# Tuning a minibinder against a bacterial RNA pseudouridylate synthase

The target is a bacterial RNA pseudouridylate synthase, an enzyme that converts uridine in RNA to pseudouridine. The site is an exposed β-strand near its C-terminus, together with a neighboring stretch near its N-terminus.

Target sequence: MEKMRLIFENDTFVVAIKPEGVNFHSEGEAGFVVQVSEQLGCPLFPVHRLDKMTSGLVILAKNSETAARFGKMFENREIEKYYLAISMRKPKKKMGWIKGDMASARRGDYKLLVTMNNPAITRFISCALRTHERGFLIKPHTGKTHQIRVALKSLGSPIAGDERYAQADEARKEDRGYLHAYALRFRLGEEEFCFVSPPDEGERFMSVECKSQLETWNKPWELF

Starting minibinder, 63 residues: LPPGMRLRYRVFIARRSGDIVSHASITTASRRLFERAAALARALRRRAAPDEEVGIKLRPVPA

Co-folded model of the target and the binder:
């Protein structure tokens, strides 16, 4: 892999962009965290993760104290996260909340339950893009495994290119999975941080229609 | 800086076409962070592709 893009670095953390299709942790080959660590010449501590098919913003701590601080912030829902997705199916509803417990299913899948003991919580808005193409701006309030992918499947709008939760033969025709970690906002001490990185690859993300919509969604924290 | 105001500095990466690749914004009451924003911009410029530019914008914002 070529060099990973950084968009922020200070003494305590970095923010880097994970490409789609790169494993977060090493699996036989060096994962995203190892690749960024080698590029910077220092150890990095993960504080959250993205799925293999998910591109976008990742926070990596430079020491264990900072990692623990971010871990507590994620646990307390003090870090705002905003994602972009594209589906080729019209959703059951155009905006709102998706809530439910999540459980393991077969073959590494996850499923959404109707129970609410410790629910995954996802908020979204959406828009039409091209014919049969729907764009989603998504604010997960929790960080459960595959949460957004399962949430959009439950709307009848599985993420385009998601071989697990969409029709596999249709998903394989896509040039990527269309889920992107778009923006992060949080406070750390007396400072407020805001990071935005529009997607930079994928025919559907790079369309005029999608780019035009992102101008409307350029400050996602103002829309929720 | 007037009382009740903060500074927002934004370090951004853009293509020469004008398309934004990314931006990082920090909002703080302290003016001391300008030098750190400049250092960040220099670090990002060293890694920038030939068709990319790195810039800084600074403006006061209400607290």
């Amino acid at each position: 892999m070529e060099k990973m893009r950084l968009i922020f670095e200070n003494d305590t953390f970095v923010v880097a962009i994970k490409p789609e299709g790169v494993n977060f942790h090493s699996e036989g080959e060096a994962g995203f965290v190892v690749q960024v660590s080698e590029q910077l010449g220092c150890p990095l501590f993960p504080v959250h993760r993205l799925d293999k098919m998910t591109s976008g913003l990742v926070i990596l701590a430079k020491n264990s104290e900072t990692a623990a601080r971010f871990g507590k912030m994620f646990e307390n829902r003090e870090i705002e996260k905003y994602y972009l997705a594209i589906s080729m199916r019209k959703p059951k509803k155009k905006m709102g909340w998706i809530k439910g417990d999540m459980a393991s299913a077969r073959r590494g899948d996850y499923k959404l339950l109707v129970t609410m003991n410790n629910p995954a919580i996802t908020r979204f808005i959406s828009c039409a893009l091209r014919t049969h193409e729907r764009g989603f701006l998504i604010k997960p309030h929790t960080g459960k495994t595959h949460q957004i992918r399962v949430a959009l499947k439950s709307l009848g709008s599985p993420i385009a290119g998601d071989e697990r939760y969409a029709q596999a033969d249709e998903a394989r025709k896509e040039d990527r999975g269309y889920l992107h970690a778009y923006a992060l906002r949080f406070r750390l001490g007396e400072e407020e941080f805001c990071f935005v990185s529009p997607p930079d690859e994928g025919e559907r993300f790079m369309s005029v229609e999608c780019k035009s919509q992102l101008e409307t969604w350029n400050k996602p924290w103002e829309l929720f | 800086l007037p009382p009740g105001m903060r500074l927002r500095y934004r370090v951004f990466i853009a293509r020469r076409s004008g398309d934004i690749v990314s931006h990082a914004s920090i909002t703080t009451a302290s003016r001391r962070l300008f030098e750190r924003a400049a250092a960040l911009a220099r670090a990002l410029r060293r890694r920038a592709a030939p068709d990319e530019e790195v810039g800084i914008k600074l403006r006061p914002v209400p607290a």

Nothing here is measured in a laboratory; both structures and binding effects are computational predictions.

Initially, the binder's second strand runs alongside the target's, with binder His23, Ser25 and Thr27 making backbone hydrogen bonds to target Val196, Cys194 and Glu192. The binder's helix meets the N-terminal stretch. Each round makes one substitution in the best design so far.

## Round 1: What does Thr28Glu do in the second strand?

Result: Predicted affinity falls sharply. Binder Thr28 grazes target Glu190 and Glu191, so another carboxylate plausibly brings repulsion. The variant cannot be placed reliably on the target.

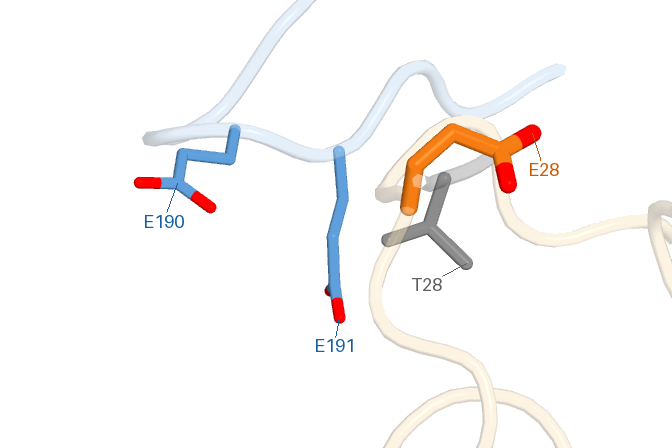
Thr28Glu overlaid on the earlier pose near target Glu190 and Glu191, with the old side chain gray, the new one orange and target residues blue. Only one of the repeated predictions is pictured each time, with dashes for its possible hydrogen bonds; the text counts only contacts that most of the models share.

## Round 2: How does Ile26Met fare?

Result: The calculation disfavors it. Binder Ile26, in the second strand, rests against target Glu191 and Phe193, whereas methionine keeps only Phe193. A flexible, unbranched chain may fit this surface less snugly.

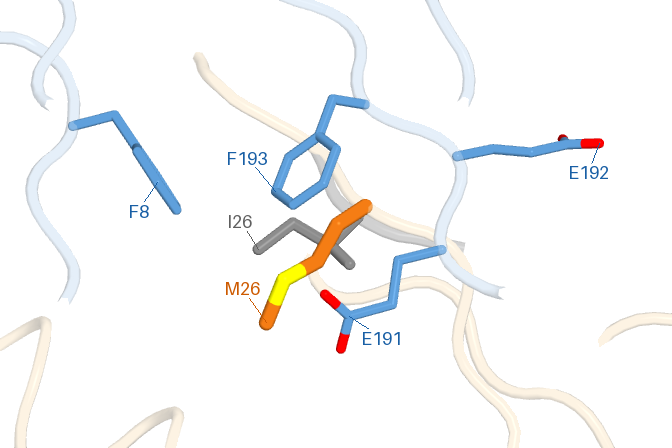
Ile26Met with target Phe8, Glu191 and Phe193.

## Round 3: What does Leu40Val do in the helix?

Result: Predicted affinity is about the same. The smaller valine preserves leucine's contact with target Phe8 and adds Glu9, apparently an even trade. The binder keeps Leu40.

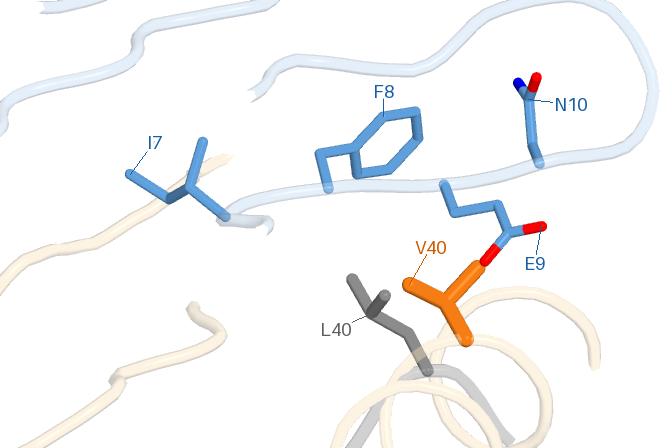
Leu40Val with target Phe8 and Glu9.

## Round 4: What happens with Ser22Leu?

Result: It is strongly disfavored by the calculation. Binder Ser22, in the second strand, nestles against target Ile7 and Ser197. Leucine yields no dependable complex, suggesting too little room for its bulk.

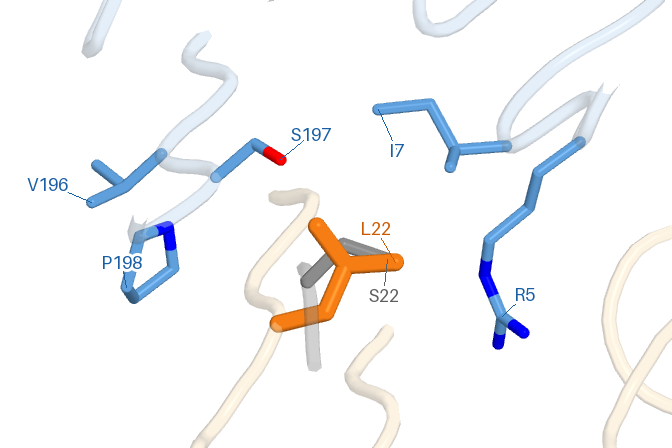
Ser22Leu with target Ile7, Val196 and Ser197.

## Round 5: What is the effect of His23Pro?

Result: Predicted affinity falls steeply. Binder His23 touches target Val196 and pairs with its backbone. Proline lacks an amide hydrogen and distorts strands, which likely explains why no convincing binding mode emerges.

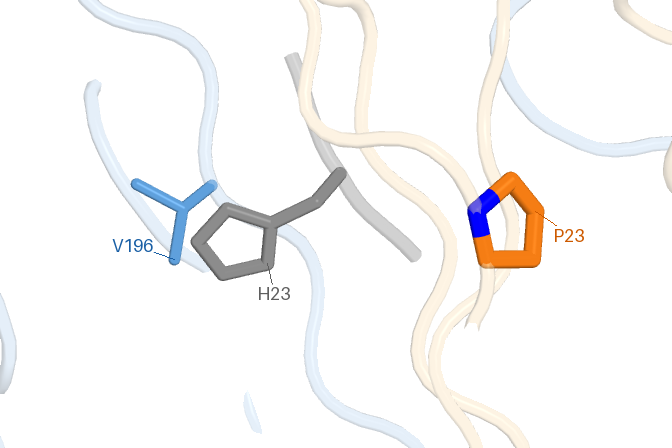
His23Pro overlaid on the earlier pose beside target Val196.

## Round 6: How does Ala24Asp fare?

Result: The calculation strongly disfavors it. The methyl group of binder Ala24 lies against target Phe195, midway along the paired strands. With aspartate the pose becomes uncertain, probably because burying a charge against an aromatic ring is costly.

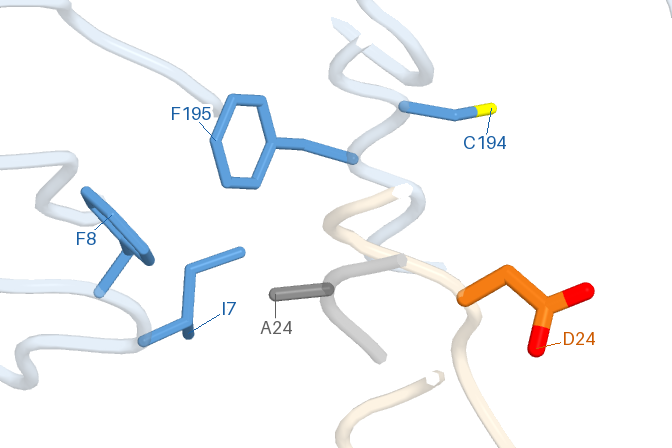
Ala24Asp overlaid on the earlier pose near target Ile7, Phe8 and Phe195.

## Round 7: What does Arg47Trp change?

Result: Predicted affinity holds roughly steady. On the binder's helix, Arg47 touches target Leu6 and forms a salt bridge with Glu9. Tryptophan gives up the bridge and lies against target Lys3, Leu6, Gln39 and Leu40, which may compensate. It is not carried forward.

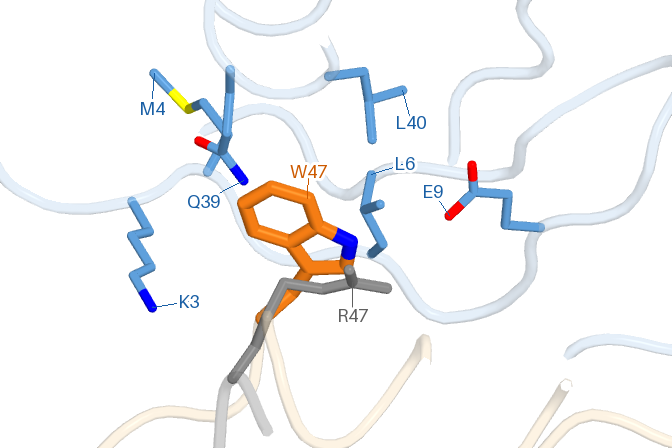
Arg47Trp with target Lys3, Leu6, Glu9, Gln39 and Leu40.

## Round 8: What happens with Ile26Arg?

Result: There is a large fall in predicted affinity, and no trustworthy pose. Arginine might in principle pair with target Glu191, but binder Ile26 also covers target Phe193, where a compact hydrophobic shape seems to matter more.

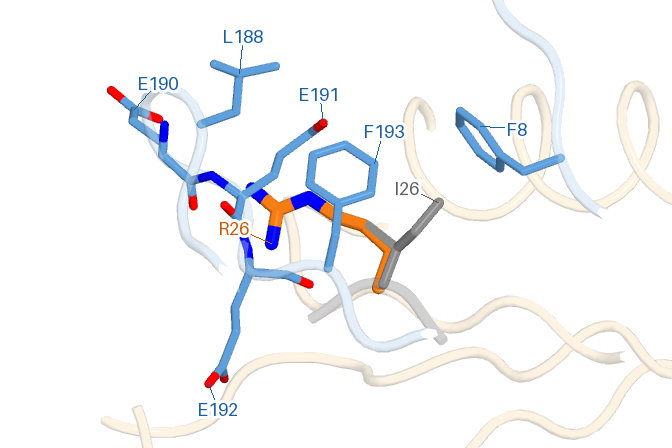
Ile26Arg overlaid on the earlier pose near target Phe8, Glu191 and Phe193.

## Round 9: What does Ile13Gln do in the first strand?

Result: It is disfavored by the calculation. Binder Ile13 only brushes target Arg5 and Leu6, while glutamine hydrogen-bonds to the Leu6 backbone. That gain does not explain the outcome; perhaps isoleucine better supports the binder's own strand.

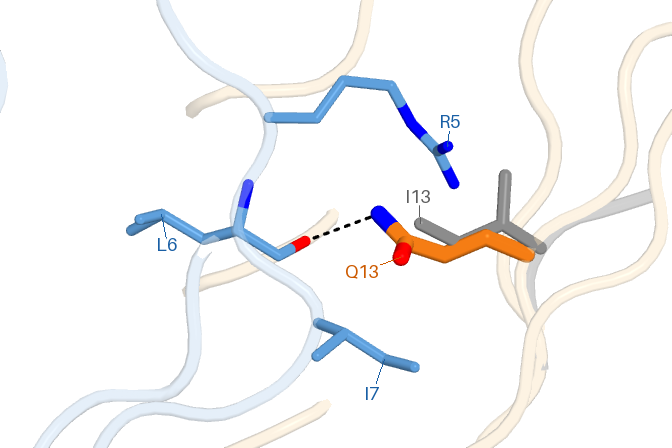
Ile13Gln with target Arg5, Leu6 and Ile7.

## Round 10: How does Ser22Val fare?

Result: Predicted affinity probably falls. Valine retains serine's contacts with target Ile7 and Ser197 and reaches Ile17, but binder Leu44 loses touch with target Ile7. Even modest bulk here may nudge the surfaces apart.

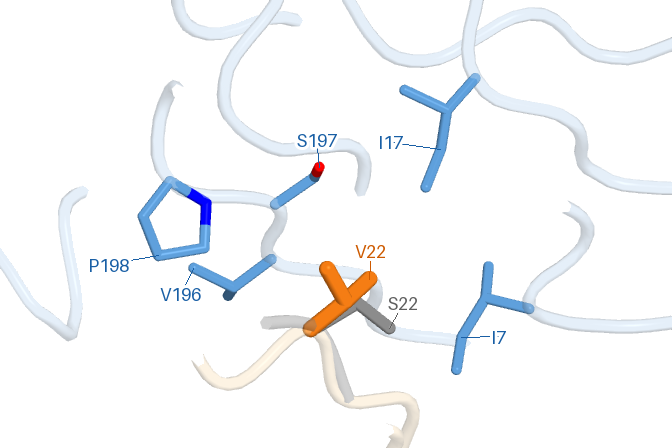
Ser22Val with target Ile7, Ile17 and Ser197.

## Round 11: What is the effect of Leu40Asp?

Result: Predicted affinity rises sharply, making this the best design so far. Where leucine leans on target Phe8, aspartate meets the polar Asn10, despite the nearby negative charge of target Asp11.

Elsewhere, binder Arg8 gains a salt bridge to target Glu192, and binder Arg15 moves away from target Arg5 to hydrogen-bond with the Leu6 backbone. That bond also appears with Leu40Val, without benefit. The gain may instead reflect the polar contact and new salt bridge, though the contacts do not settle it.

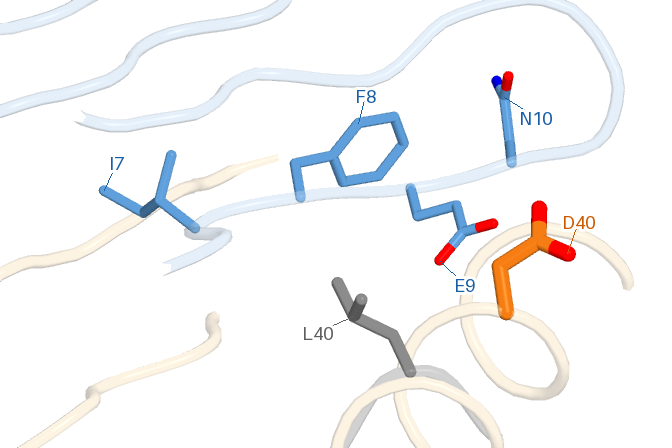
Leu40Asp with target Phe8, Glu9 and Asn10.

## Round 12: What does Ser30Lys do in the loop before the helix?

Result: The calculation strongly disfavors it. Binder Ser30 skims target Glu190, so lysine looks complementary, yet the variant finds no reliable placement. The contacts offer no explanation.

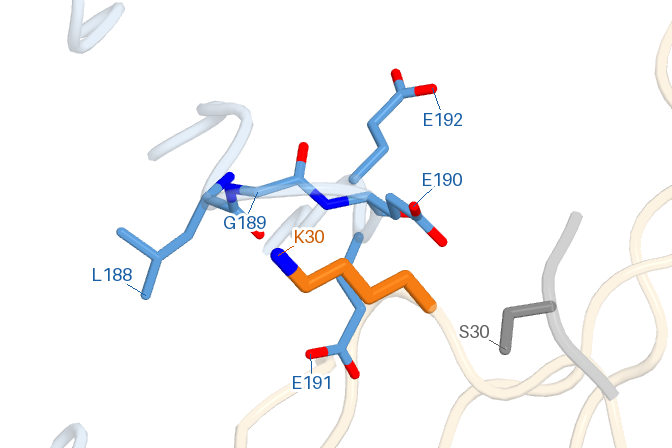
Ser30Lys overlaid on the earlier pose near target Glu190, Glu191 and Glu192.

## Round 13: What happens with Ile26Leu?

Result: Predicted affinity falls. In the best design so far, binder Ile26 touches target Phe8 as well as Glu191 and Phe193, and leucine loses Phe8. Together with methionine and arginine, this suggests a preference for isoleucine's β-branched shape, which also suits strands.

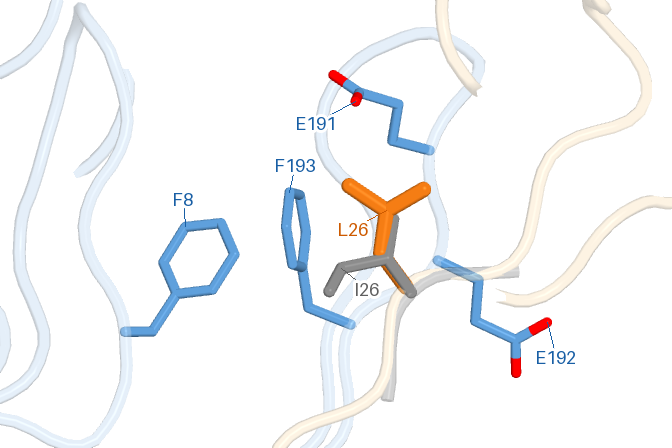
Ile26Leu with target Phe8, Glu191 and Phe193.

## Round 14: What does Ser25Val change?

Result: The calculation is essentially indifferent. Either residue bonds to target Cys194 through the backbone, which may explain the tolerance, although binder Arg8 loses its bridge to target Glu192. Serine stays.

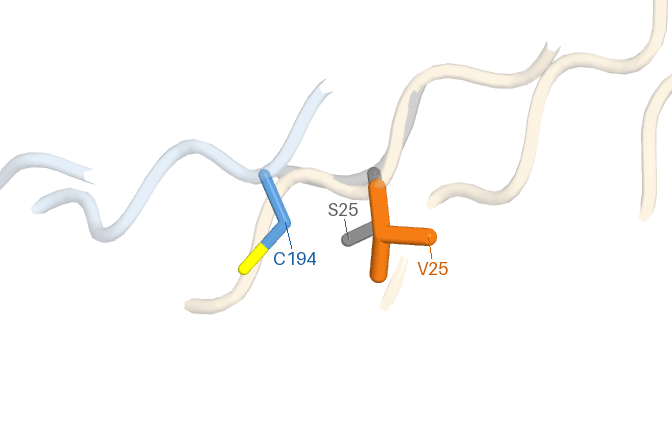
Ser25Val with target Cys194.

## Round 15: How does Ser17Val fare in the first strand?

Result: It is favored by the calculation and joins Leu40Asp in the best design so far. Binder Ser17 has no persistent partner, whereas valine rests against target Arg5. Binder Asp51 gains a salt bridge to that arginine, and binder Arg15 shifts toward it from target Leu6 and Ile7. Engaging Arg5 more fully plausibly accounts for the gain.

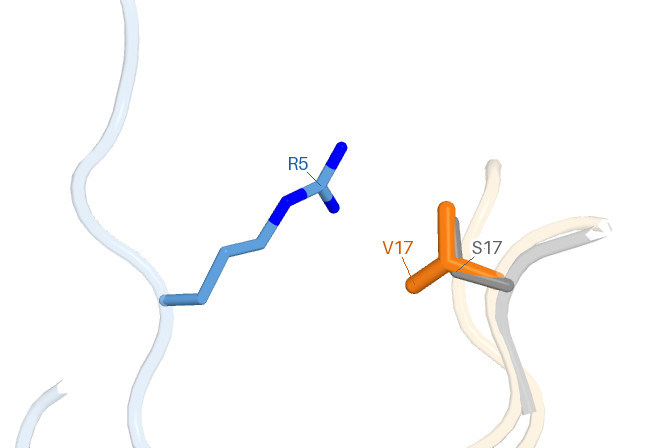
Ser17Val with target Arg5.

## Round 16: What is the effect of Arg15Asp?

Result: Predicted affinity falls a long way. Binder Arg15, in the first strand, lies against target Arg5 despite their like charges, and aspartate turns this into a salt bridge. However, binder Arg8 and Asp51 lose their bridges to target Glu192 and Arg5, and binder Ser22 parts from target Ile7. These losses may outweigh the local attraction.

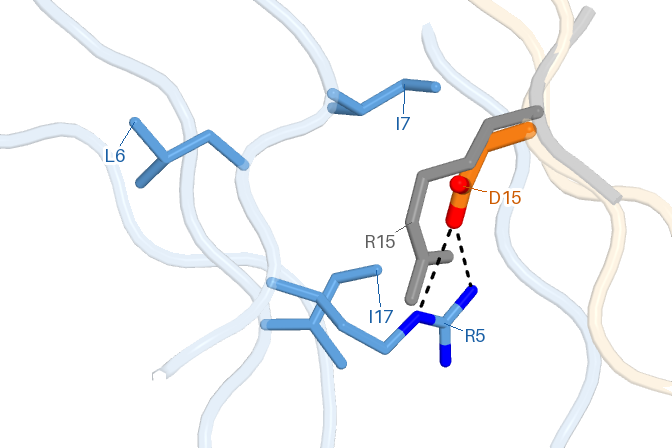
Arg15Asp with target Arg5, Leu6 and Ile7.

## Round 17: What does Val17Glu change?

Result: The calculation disfavors it. Glutamate replaces valine's nonpolar contact with a salt bridge to target Arg5, but also approaches target Asp200. Repulsion there, plus the cost of shedding water, could exceed the bridge's worth.

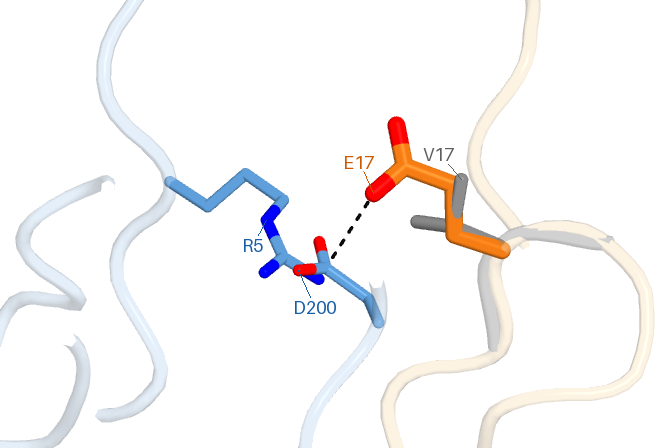
Val17Glu with target Arg5 and Asp200.

## Round 18: What does Leu33Phe do in the helix?

Result: Predicted affinity falls heavily. Binder Leu33 sits against target Glu191, and phenylalanine leaves the complex poorly defined. Its larger, rigid ring may crowd the interface or the binder's own fold.

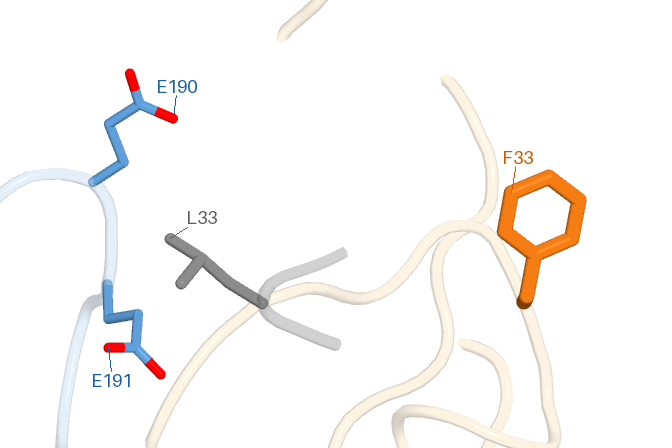
Leu33Phe overlaid on the earlier pose near target Glu190 and Glu191.

## What does this target want from a binder?

The best design overall carries Ser17Val and Leu40Asp. It has a confidently modelled interface and is strongly favored over the start by the calculation.

Final sequence: LPPGMRLRYRVFIARRVGDIVSHASITTASRRLFERAAADARALRRRAAPDEEVGIKLRPVPA

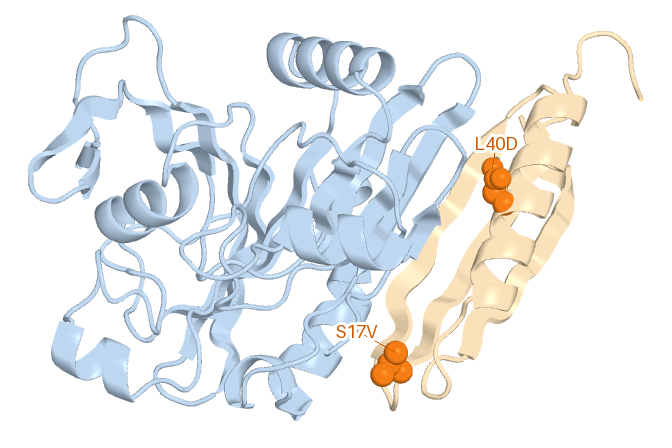
The final complex, with the target pale blue, the binder pale orange and the Ser17Val and Leu40Asp side chains as orange spheres.

The predictions favor a binder strand whose positions 23, 25 and 27 pair with the backbone of target Val196, Cys194 and Glu192. The adjacent side chains appear to need a close fit: a small serine at 22 against target Ile7 and Ser197, alanine at 24 against Phe195, and isoleucine at 26 against Phe8, Glu191 and Phe193.

Around that strand, they favor aspartate at binder position 40 beside target Asn10 and valine at 17 against target Arg5, while retaining binder Ile13, Arg15 and Leu33. Valine at 25 and tryptophan at 47 are tolerated.

The predictions argue against proline in the paired strand, extra bulk at binder positions 22 and 33, negative charge at 15, 17, 24 and 28, and positive charge at 26 and 30. A new salt bridge or hydrogen bond alone does not ensure higher predicted affinity, so judge each by what happens across the whole interface.